# A nanobody against a Paenibacillaceae spermine synthase

Target, spermine synthase from Paenibacillaceae (possibly a single domain): MAKEISKYSEIAVYEAAQLYGETGRFRFLQFGEDAVQGAVDLRRPERIVLEYPRAIMALMEHGSPAFRDVFIIGHGIGTLAAHYPEKRFVTAELDDKVVELSRAFFGYAGDNVIVGDGRKVLEQQVSGSLDYIVLDAFTKEGTPPHLTTLEFFAAVREKLRPRGAVILNLMGRPAGDKRIGPVYTTLREVFPYARAFYLPDRDAAEASGLRNILLVGSGCGIETPGSRNMAGFVELEIEPGYILRDRRPRGQAEDTGI

Starting nanobody, the binder: QVQLQESGGGLVQAGGSLRLSCAASGSTFSGLDMGWYRQAPGKLRELVAAITSKGTPMYADSVKGRFTISRDNAKNTVYLQMNSLKAEDTAVYYCNAHRLRNTGLKIYWGQGTQVTVSS

Computed backbone of the complex, before any changes:
């Protein structure tokens, strides 16, 4: 295992002999003390261990079976890109230590990761060229605020093909969450079609806890596979919130602020 | 949220025995996959033993035959029986838990307990 302190976070690589009630050899990428960002099964490296990447894959394959061009913000261990070596993936990752660890401990072999801010790297992509944009970026404080604003989603829509979609992996509570509602409402201001999905828990003590919540936005109707084909994710109704904006409009000479 | 508390560490002579305990709270214990790790000064944290939610144990080669992991679901506790202790077993011992699916994967760590083996 390894422990690195980057200028952005404490990052650890752990091995375990146990997961999901089975013995085996598993390796995890963890940020801070409790946030798992990626997992590999060392006995079956092609296995997609975590549920949320499997759900994202199902959304992409069902929505556009012939998809080819994907932009990812947040590298982790590179699970999605590594699964589709014949498709064109480009990933933005802010922390170069994450990229180094993915190669050293998780076998990531691609050279399609650009170290930089996800929004800046996205702005450099060719307009109208992407089938999917996937936001999978977390800090200790959650999703970076500049990646959930109206101005950001407008840039996302510019880079997507007309039938393309954005998929956001957020951490939130399925009911009453203070961050998910505003992000969803802001997404809906740019994309006429939006849907949300979460992984329910039969244990009542865990039913309201933090988990992966997937938001999907598109210029056209969003088709999904049945819930059994999304690693157990089911649709979630989101209460509206307020619109999220960049803190300061770029280029204004007479900014009065808010 | 799972909280883990280790106990049972201390000073022991080489060849002696200790039993570590890790009490879990905040979730259904019977669904947790549990493990013991250790970290010596200047070294990385390493796996010592693991036990699945179904009770299947696994051991690092360095402790196999000397250490035994077990769990008591009625007491929400995992144990590490450490026999034939050696100076090289000196470390801070950490309990961990993996929460099973349905709310995503979470990994929880205890604060650690010191084990010191004197020669």
């Amino acid at each position: 295992m390894a422990k690195e302190i980057s200028k952005y976070s404490e990052i650890a690589v752990y091995e375990a002999a146990q997961l999901y009630g089975e013995t085996g050899r598993f390796r995890f990428l963890q940020f801070g003390e409790d946030a798992v960002q990626g997992a590999v099964d060392l006995r079956r490296p092609e296995r997609i261990v975590l549920e949320y990447p499997r759900a994202i894959m199902a959304l992409m394959e069902h929505g556009s079976p012939a998809f080819r061009d994907v932009f990812i913000i947040g590298h982790g261990i590179g699970t999605l890109a590594a699964h589709y070596p014949e498709k064109r993936f480009v990933t933005a990752e802010l922390d170069d230590k994450v990229v180094e660890l993915s190669r050293a401990f998780f076998g990531y072999a691609g050279d399609n990761v650009i170290v930089g801010d996800g929004r800046k790297v996205l702005e450099q992509q060719v307009s109208g060229s992407l089938d999917y944009i996937v936001l999978d970026a977390f800090t200790k404080e959650g999703t970076p605020p500049h990646l959930t604003t109206l101005e950001f989603f407008a840039a996302v829509r510019e880079k997507l093909r007309p039938r393309g979609a954005v998929i956001l992996n957020l951490m939130g509570r399925p009911a009453g969450d203070k961050r998910i509602g505003p992000v969803y409402t802001t997404l809906r201001e740019v994309f006429p079609y939006a849907r949300a999905f979460y992984l329910p828990d039969r244990d009542a003590a865990e039913a309201s806890g933090l988990r992966n919540i997937l938001l999907v936005g598109s210029g056209c109707g969003i088709e999904t596979p049945g819930s059994r084909n999304m690693a157990g994710f089911v649709e979630l109704e989101i209460e509206p919130g307020y619109i999220l904006r960049d803190r300061r409009p770029r280029g204004q000479a007479e900014d009065t602020g808010i | 949220q799972v909280q883990l508390q280790e106990s049972g560490g201390g000073l022991v002579q080489a060849g002696g025995s200790l039993r570590l305990s890790c009490a879990a709270s905040g979730s259904t214990f019977s669904g947790l996959d549990m493990g013991w790790y250790r970290q010596a000064p200047g070294k990385l944290r390493e796996l010592v033993a693991a036990i699945t939610s179904k009770g299947t144990p696994m051991y690092a080669d360095s402790v196999k035959g000397r250490f035994t992991i077990s769990r008591d679901n009625a007491k929400n506790t995992v144990y590490l029986q450490m026999n034939s202790l050696k100076a090289e077993d000196t470390a801070v011992y950490y309990c961990n838990a993996h929460r099973l699916r349905n709310t995503g994967l979470k990994i929880y760590w205890g604060q650690g307990t010191q084990v010191t083996v004197s020669s």

The site on the target took in a loop from A17 to G24, strand residues including F28, Q30 and V36, and nearby D34 and L50. It also included a stretch from L199 to N212 bearing the acidic D201 and E206. Both chains are numbered sequentially, so nanobody positions follow no antibody numbering scheme.

All structures and changes in binding were predicted by computation, and none was checked by measurement. Each step modified the running best, initially the starting nanobody, which could not be placed on the target with confidence.

## 1. G35R

The binder with G35R was predicted to be a weaker hit than the running best. The substitution put a long, charged side chain in place of a CDR1 glycine. Neither version had a reliable pose, so no contact explained the decline, and G35 was retained.

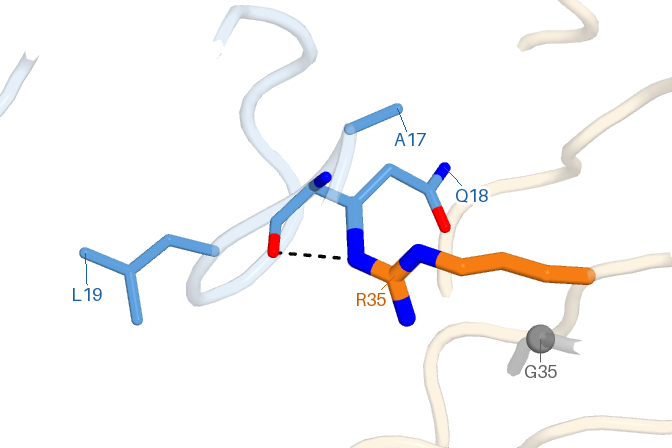
G35R near target A17, Q18 and L19, with the old side chain in gray, the new one in orange and target residues in blue. In every panel, a dashed line is a polar contact in that particular model; the discussion ignores those that don't recur across predictions.

## 2. I107V

With I107V, predicted affinity stayed about level. Valine, one carbon shorter than the original CDR3 isoleucine, only grazed target Q30 and V36. The isoleucine had no dependable placement for comparison, but its extra carbon seemed to matter little. The running best was unchanged.

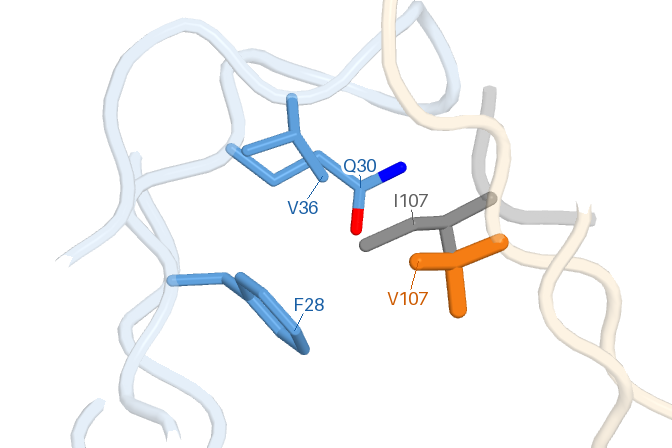
I107V near target F28, Q30 and V36.

## 3. T52Y and I107W

Judged against the running best, the variant with T52Y and I107W had a looser predicted hold on the target. Aromatic rings entered CDR2 and CDR3 together, and the pose remained uncertain. Added bulk may have been a burden, but neither substitution could be singled out, and both were dropped.

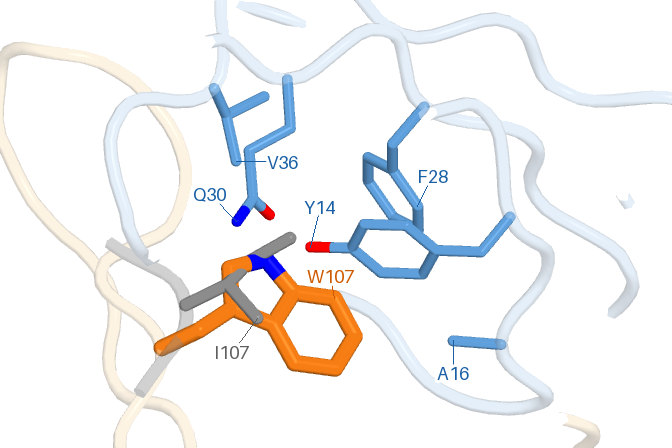
I107W near target Y14, A16, F28, Q30 and V36.

## 4. I107Y

Taken on its own, I107Y appeared to disfavor binding in the prediction, and it was discarded. There were no trustworthy contacts to interpret. Alongside the neutral valine and the unfavorable pair containing tryptophan, however, the result suggested that binder position 107 was poorly suited to a large ring.

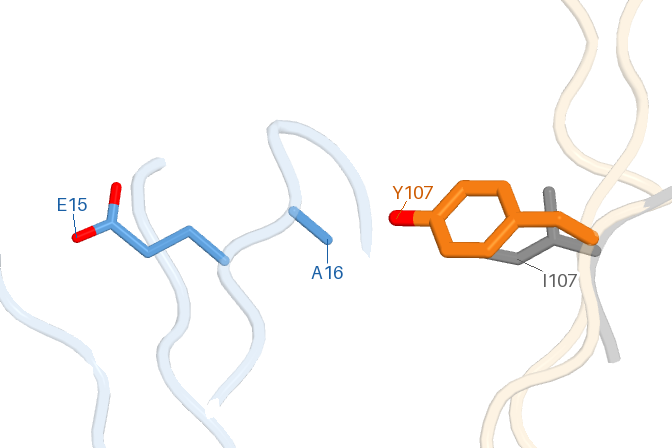
I107Y near target E15 and A16, with the old binder laid onto the new pose.

## 5. L105M

The binder carrying L105M was computed to be a hit comparable to the running best. Methionine kept this CDR3 position hydrophobic and similar in size, which may be why little changed. The binding mode was still unresolved, and leucine stayed.

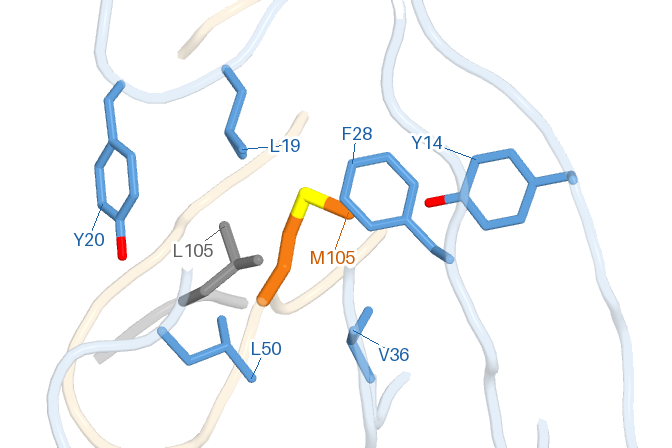
L105M near target Y14, L19, Y20, F28, V36 and L50.

## 6. D33V

D33V sent predicted affinity down. The substitution replaced a CDR1 carboxylate with a branched hydrocarbon whose side chain cannot form hydrogen bonds. Lost polarity was a possible cause, though no settled pose was available to show it. The aspartate was kept.

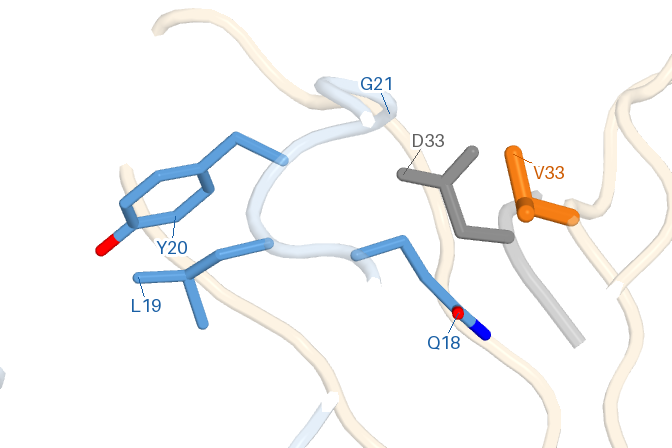
D33V near target Q18, L19, Y20 and G21.

## 7. D33P

Set against the running best, the D33P variant's modelled grip was looser, and it was set aside. Proline removed the same carboxylate, along with the backbone NH, and restricted the loop's geometry. The pose was again uncertain, but two different replacements now hinted that the aspartate itself was useful.

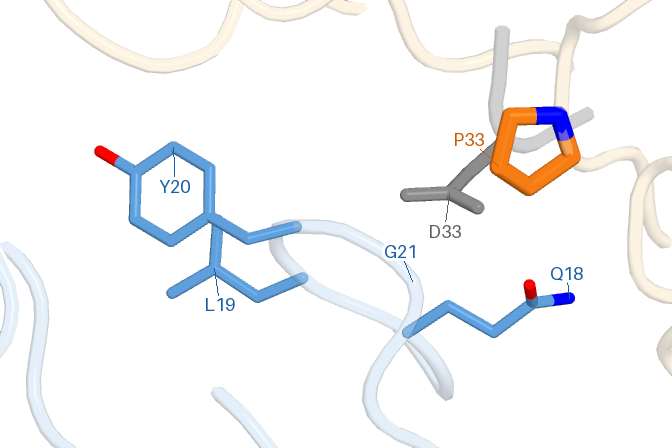
D33P near target Q18, L19, Y20 and G21.

## 8. D33S and L105I

Taken together, D33S and L105I were predicted to disfavor binding. Serine kept binder position 33 polar but shorter and uncharged, while isoleucine moved the branch at position 105 closer to the backbone. The decline fitted a preference for D33, although the pairing and the unresolved pose left the cause open. Neither was adopted.

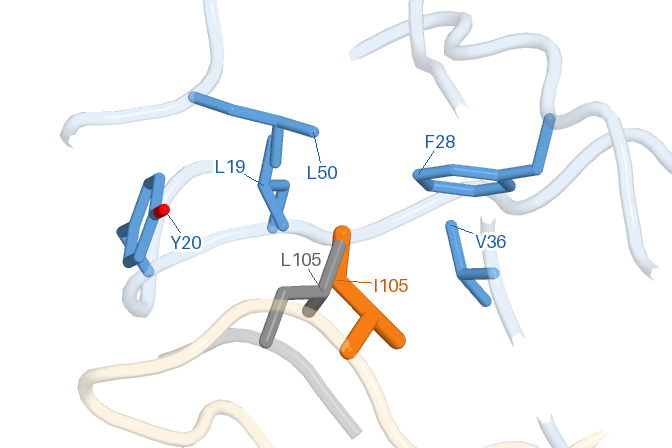
L105I near target L19, Y20, F28, V36 and L50.

## 9. G104K

The binder with G104K was a stronger predicted hit than the running best. Where the CDR3 glycine had no assignable contacts, lysine formed a salt bridge with target E206 and a hydrogen bond to the backbone of target L210.

A long, flexible side chain ending in a positive charge suits such a spot, since it can reach both a carboxylate and a backbone carbonyl. These links plausibly anchored CDR3 and helped define the pose. The variant became the running best.

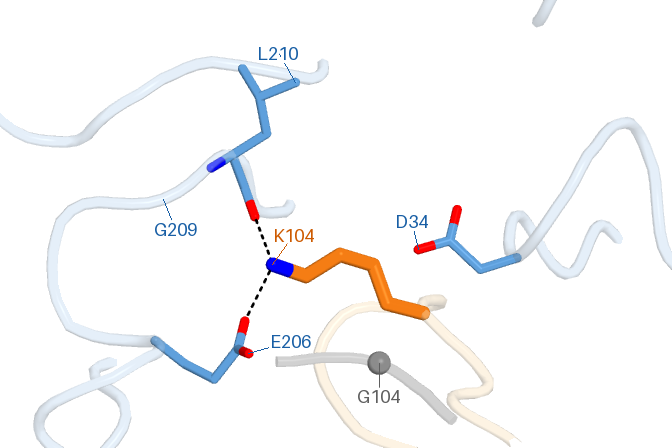
G104K near target D34, E206, G209 and L210, with the old binder laid onto the new pose.

## 10. M58L and I107N

With M58L and I107N, predicted affinity rose sharply. In CDR2, M58 had packed against target A17 and T23, whereas leucine kept only T23. In CDR3, I107 had rested on target Y14, whereas asparagine found no lasting partner.

Both positions thus gave up contacts, and the gains lay elsewhere. Binder A50 packed on target Q18, the backbone of binder T52 hydrogen-bonded to that same glutamine, and binder N102 bonded to the backbone of target N212. Meanwhile, binder H98 lost its hydrogen bond and packing with target Q18, and binder L105 left target F28. The nanobody may have settled into a better overall fit, but neither substitution could be credited alone. Both were carried forward.

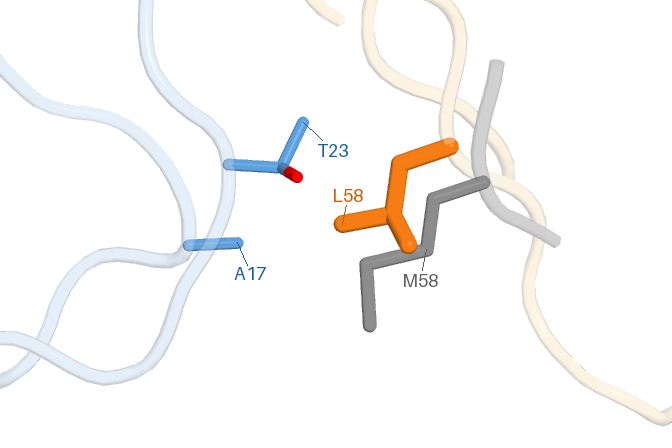
M58L near target A17 and T23.

## 11. K54G

Compared with the running best, the K54G variant was expected to hold the target less firmly. The CDR2 lysine had packed against target G21, and glycine made no persistent contact. The hydrogen bond from binder T52 to the G21 backbone also disappeared.

New contacts, from binder L47 to target A17 and binder N107 to target Y14, apparently did not compensate. The lysine's hydrocarbon stem may have helped seat CDR2 on the target loop, and glycine may also have made the backbone too flexible. K54 was retained.

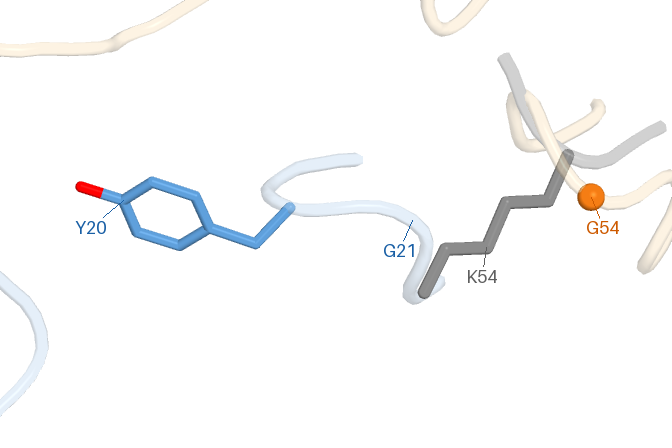
K54G near target Y20 and G21.

## 12. T52R, N102Q and L105K

As a group, T52R, N102Q and L105K appeared to disfavor binding strongly in the prediction, and the variant had no reliable pose. Binder T52 had lain against target Q18, G21 and E22, with hydrogen bonds to the first two. Binder N102 had bonded to the backbones of target L199 and N212 and packed on L199 and R211. Binder L105 had packed on target Y14 and D34, pairing backbones with the latter.

Arginine may have been too large for the first site, glutamine too long for the second, and lysine too polar for the third. Their effects could not be separated, and all were dropped.

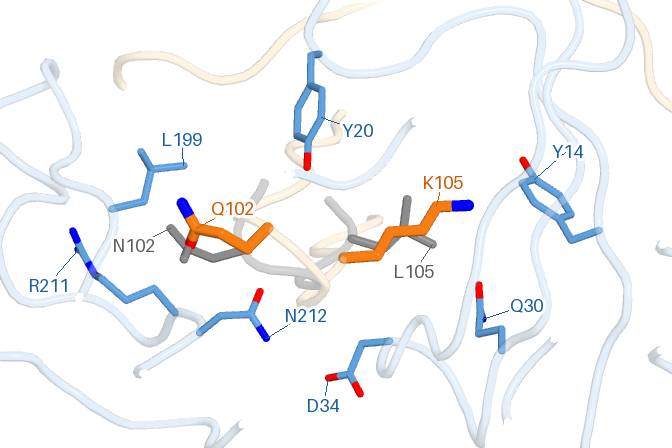
N102Q and L105K near target Y14, Y20, Q30, D34, L199, R211 and N212.

## 13. L58Q

The binder bearing L58Q was predicted to be about as strong a hit as the running best. Glutamine packed on target T23 as leucine had, suggesting that this contact did not require a strictly hydrophobic residue. Elsewhere, binder H98 gained contacts with target Y14 and A16, while binder K106 stopped packing on target E206. Leucine remained.

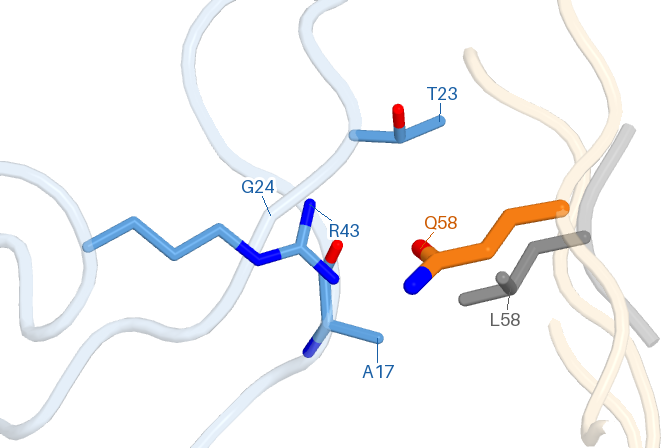
L58Q near target A17, T23, G24 and R43.

## 14. D33Q, L100K and R101N

With D33Q, L100K and R101N, computed affinity fell steeply, and the binder could no longer be placed with confidence. Binder D33 had packed on target Q18. In CDR3, L100 had sat among target L19, F28, V36 and L50. Its neighbor R101 had formed a salt bridge with target D201, bonded to the P200 backbone and packed on L199.

Lysine offered a charge to a hydrophobic cluster, while asparagine lacked arginine's charge and reach. Either mismatch could have been costly, as could losing the aspartate. The set was rejected.

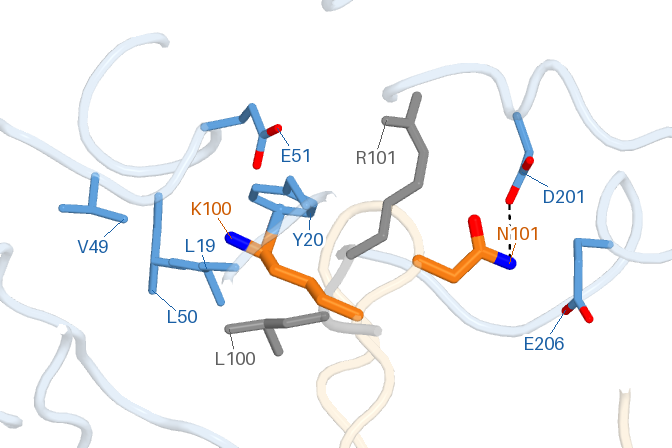
L100K and R101N near target L19, Y20, V49, L50, E51, D201 and E206.

## 15. L100P and R101S

Judged against the running best, the variant with L100P and R101S had a far looser predicted hold, with no dependable pose. Proline could hardly reproduce leucine's reach into the hydrophobic cluster, and serine could not form a salt bridge with target D201.

Because binder D33 was intact this time, changing the two CDR3 residues was evidently enough for a large loss, though their individual shares remained unknown. L100 and R101 stayed.

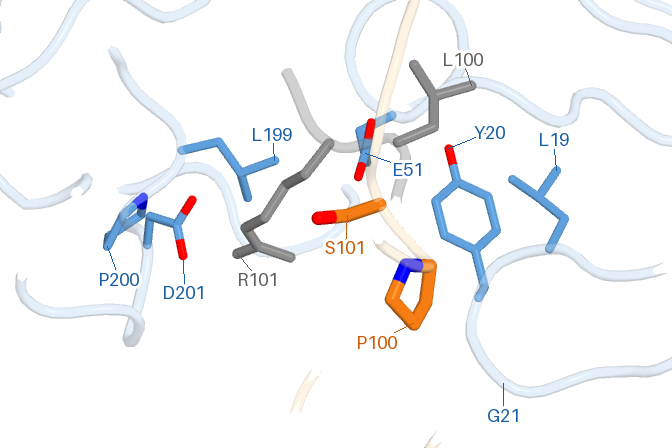
L100P and R101S near target L19, Y20, G21, E51, L199, P200 and D201, with the variant laid onto the earlier design's pose.

## 16. T52S, T56S and H98L

Taken together, T52S, T56S and H98L were predicted to favor binding. In CDR2, S52 kept threonine's hydrogen bond to the target G21 backbone and its packing on G21 and E22, but lost contact with Q18. Binder S56 hydrogen-bonded to target T23, which threonine had only brushed. In CDR3, H98 had been marginally in contact with target Y14, A16 and Q18, whereas leucine packed on Q18 and L19.

Binder D33 gained packing on target L19 and a hydrogen bond to the Y20 backbone, and framework Y37 bonded to target Q18. Binder M34 and N102 lost backbone hydrogen bonds to target Q18 and E51, respectively, and binder L100 left target F28. Smaller hydroxyl residues and a nonpolar leucine may jointly have fitted the target loop more closely. All three entered the running best.

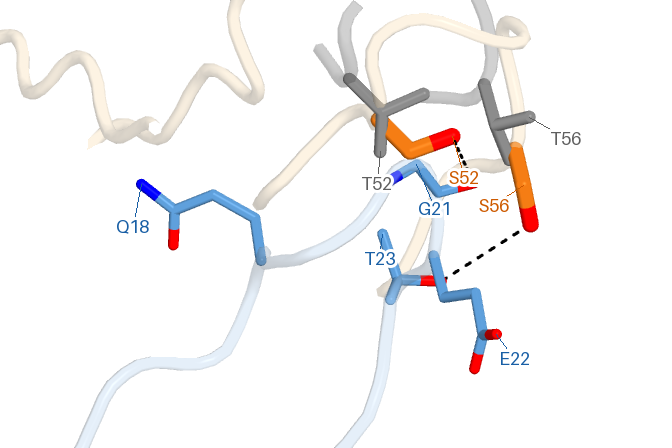
T52S and T56S near target Q18, G21, E22 and T23.

## 17. A50R, S56A and L105W

The binder with A50R, S56A and L105W was a much weaker predicted hit than the running best. In CDR2, A50 had packed on target A17 and Q18, but arginine only skimmed Q18. Alanine at binder position 56 gave up the hydrogen bond to target T23, although its backbone bonded to Q18. Binder W105 kept leucine's contacts with target F28 and D34, added packing on Y14 and V36, and hydrogen-bonded to Y14 and Q30.

Binder L100 also regained target F28, and binder K104 formed a salt bridge with target D34. Binder D33, however, lost its contacts with target Q18, L19 and Y20. A weakened fit along that loop may have outweighed the gains in CDR3, though no single substitution could be blamed. None was kept.

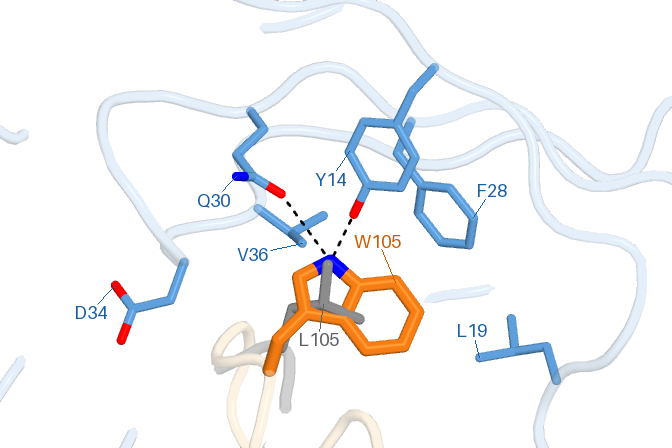
L105W near target Y14, L19, F28, Q30, D34 and V36.

## What the target wants from a binder

The best design overall came from step 16 and carried T52S, T56S, M58L, H98L, G104K and I107N. It had a confidently modelled interface and was predicted to bind far better than the starting nanobody.

Final sequence: QVQLQESGGGLVQAGGSLRLSCAASGSTFSGLDMGWYRQAPGKLRELVAAISSKGSPLYADSVKGRFTISRDNAKNTVYLQMNSLKAEDTAVYYCNALRLRNTKLKNYWGQGTQVTVSS

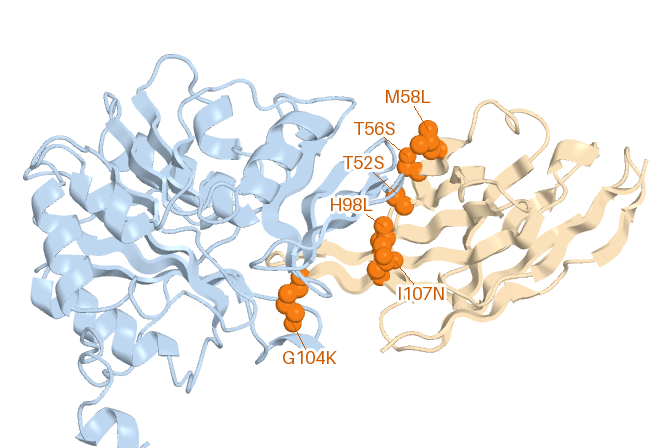
The final complex, with the target in pale blue, the binder in pale orange and side chains that differ from the start as orange spheres.

Along the target's A17–G24 loop, the predictions favored a close fit by mostly compact residues. Binder D33, S52 and S56 supplied hydrogen bonds, A50 and L98 supplied packing, and Y37 and N96 bonded to target Q18. Binder position 54 did better with lysine than glycine, while position 58 accepted leucine or glutamine.

In CDR3, the predictions favored hydrophobic residues at 100 and 105, with L100 against target L19, Y20, V36 and L50, and L105 against target F28. They also favored positive charge facing the acidic stretch: binder R99 and R101 paired with target D201, and binder K104 and K106 with target E206. The benefit of K104 was the only one isolated by a single substitution. Between these residues, the short polar N102 bonded to the target backbone, and T103 paired backbones with target V36.

The predictions argued against replacing binder D33, changing L100 and R101 together, or placing arginine at 35 or an aromatic ring at 107. Bulky residues at 50 and 52 were also suspect, though they were tried only in combination. Extra contacts at one position did not ensure better predicted binding when the fit to the target loop suffered.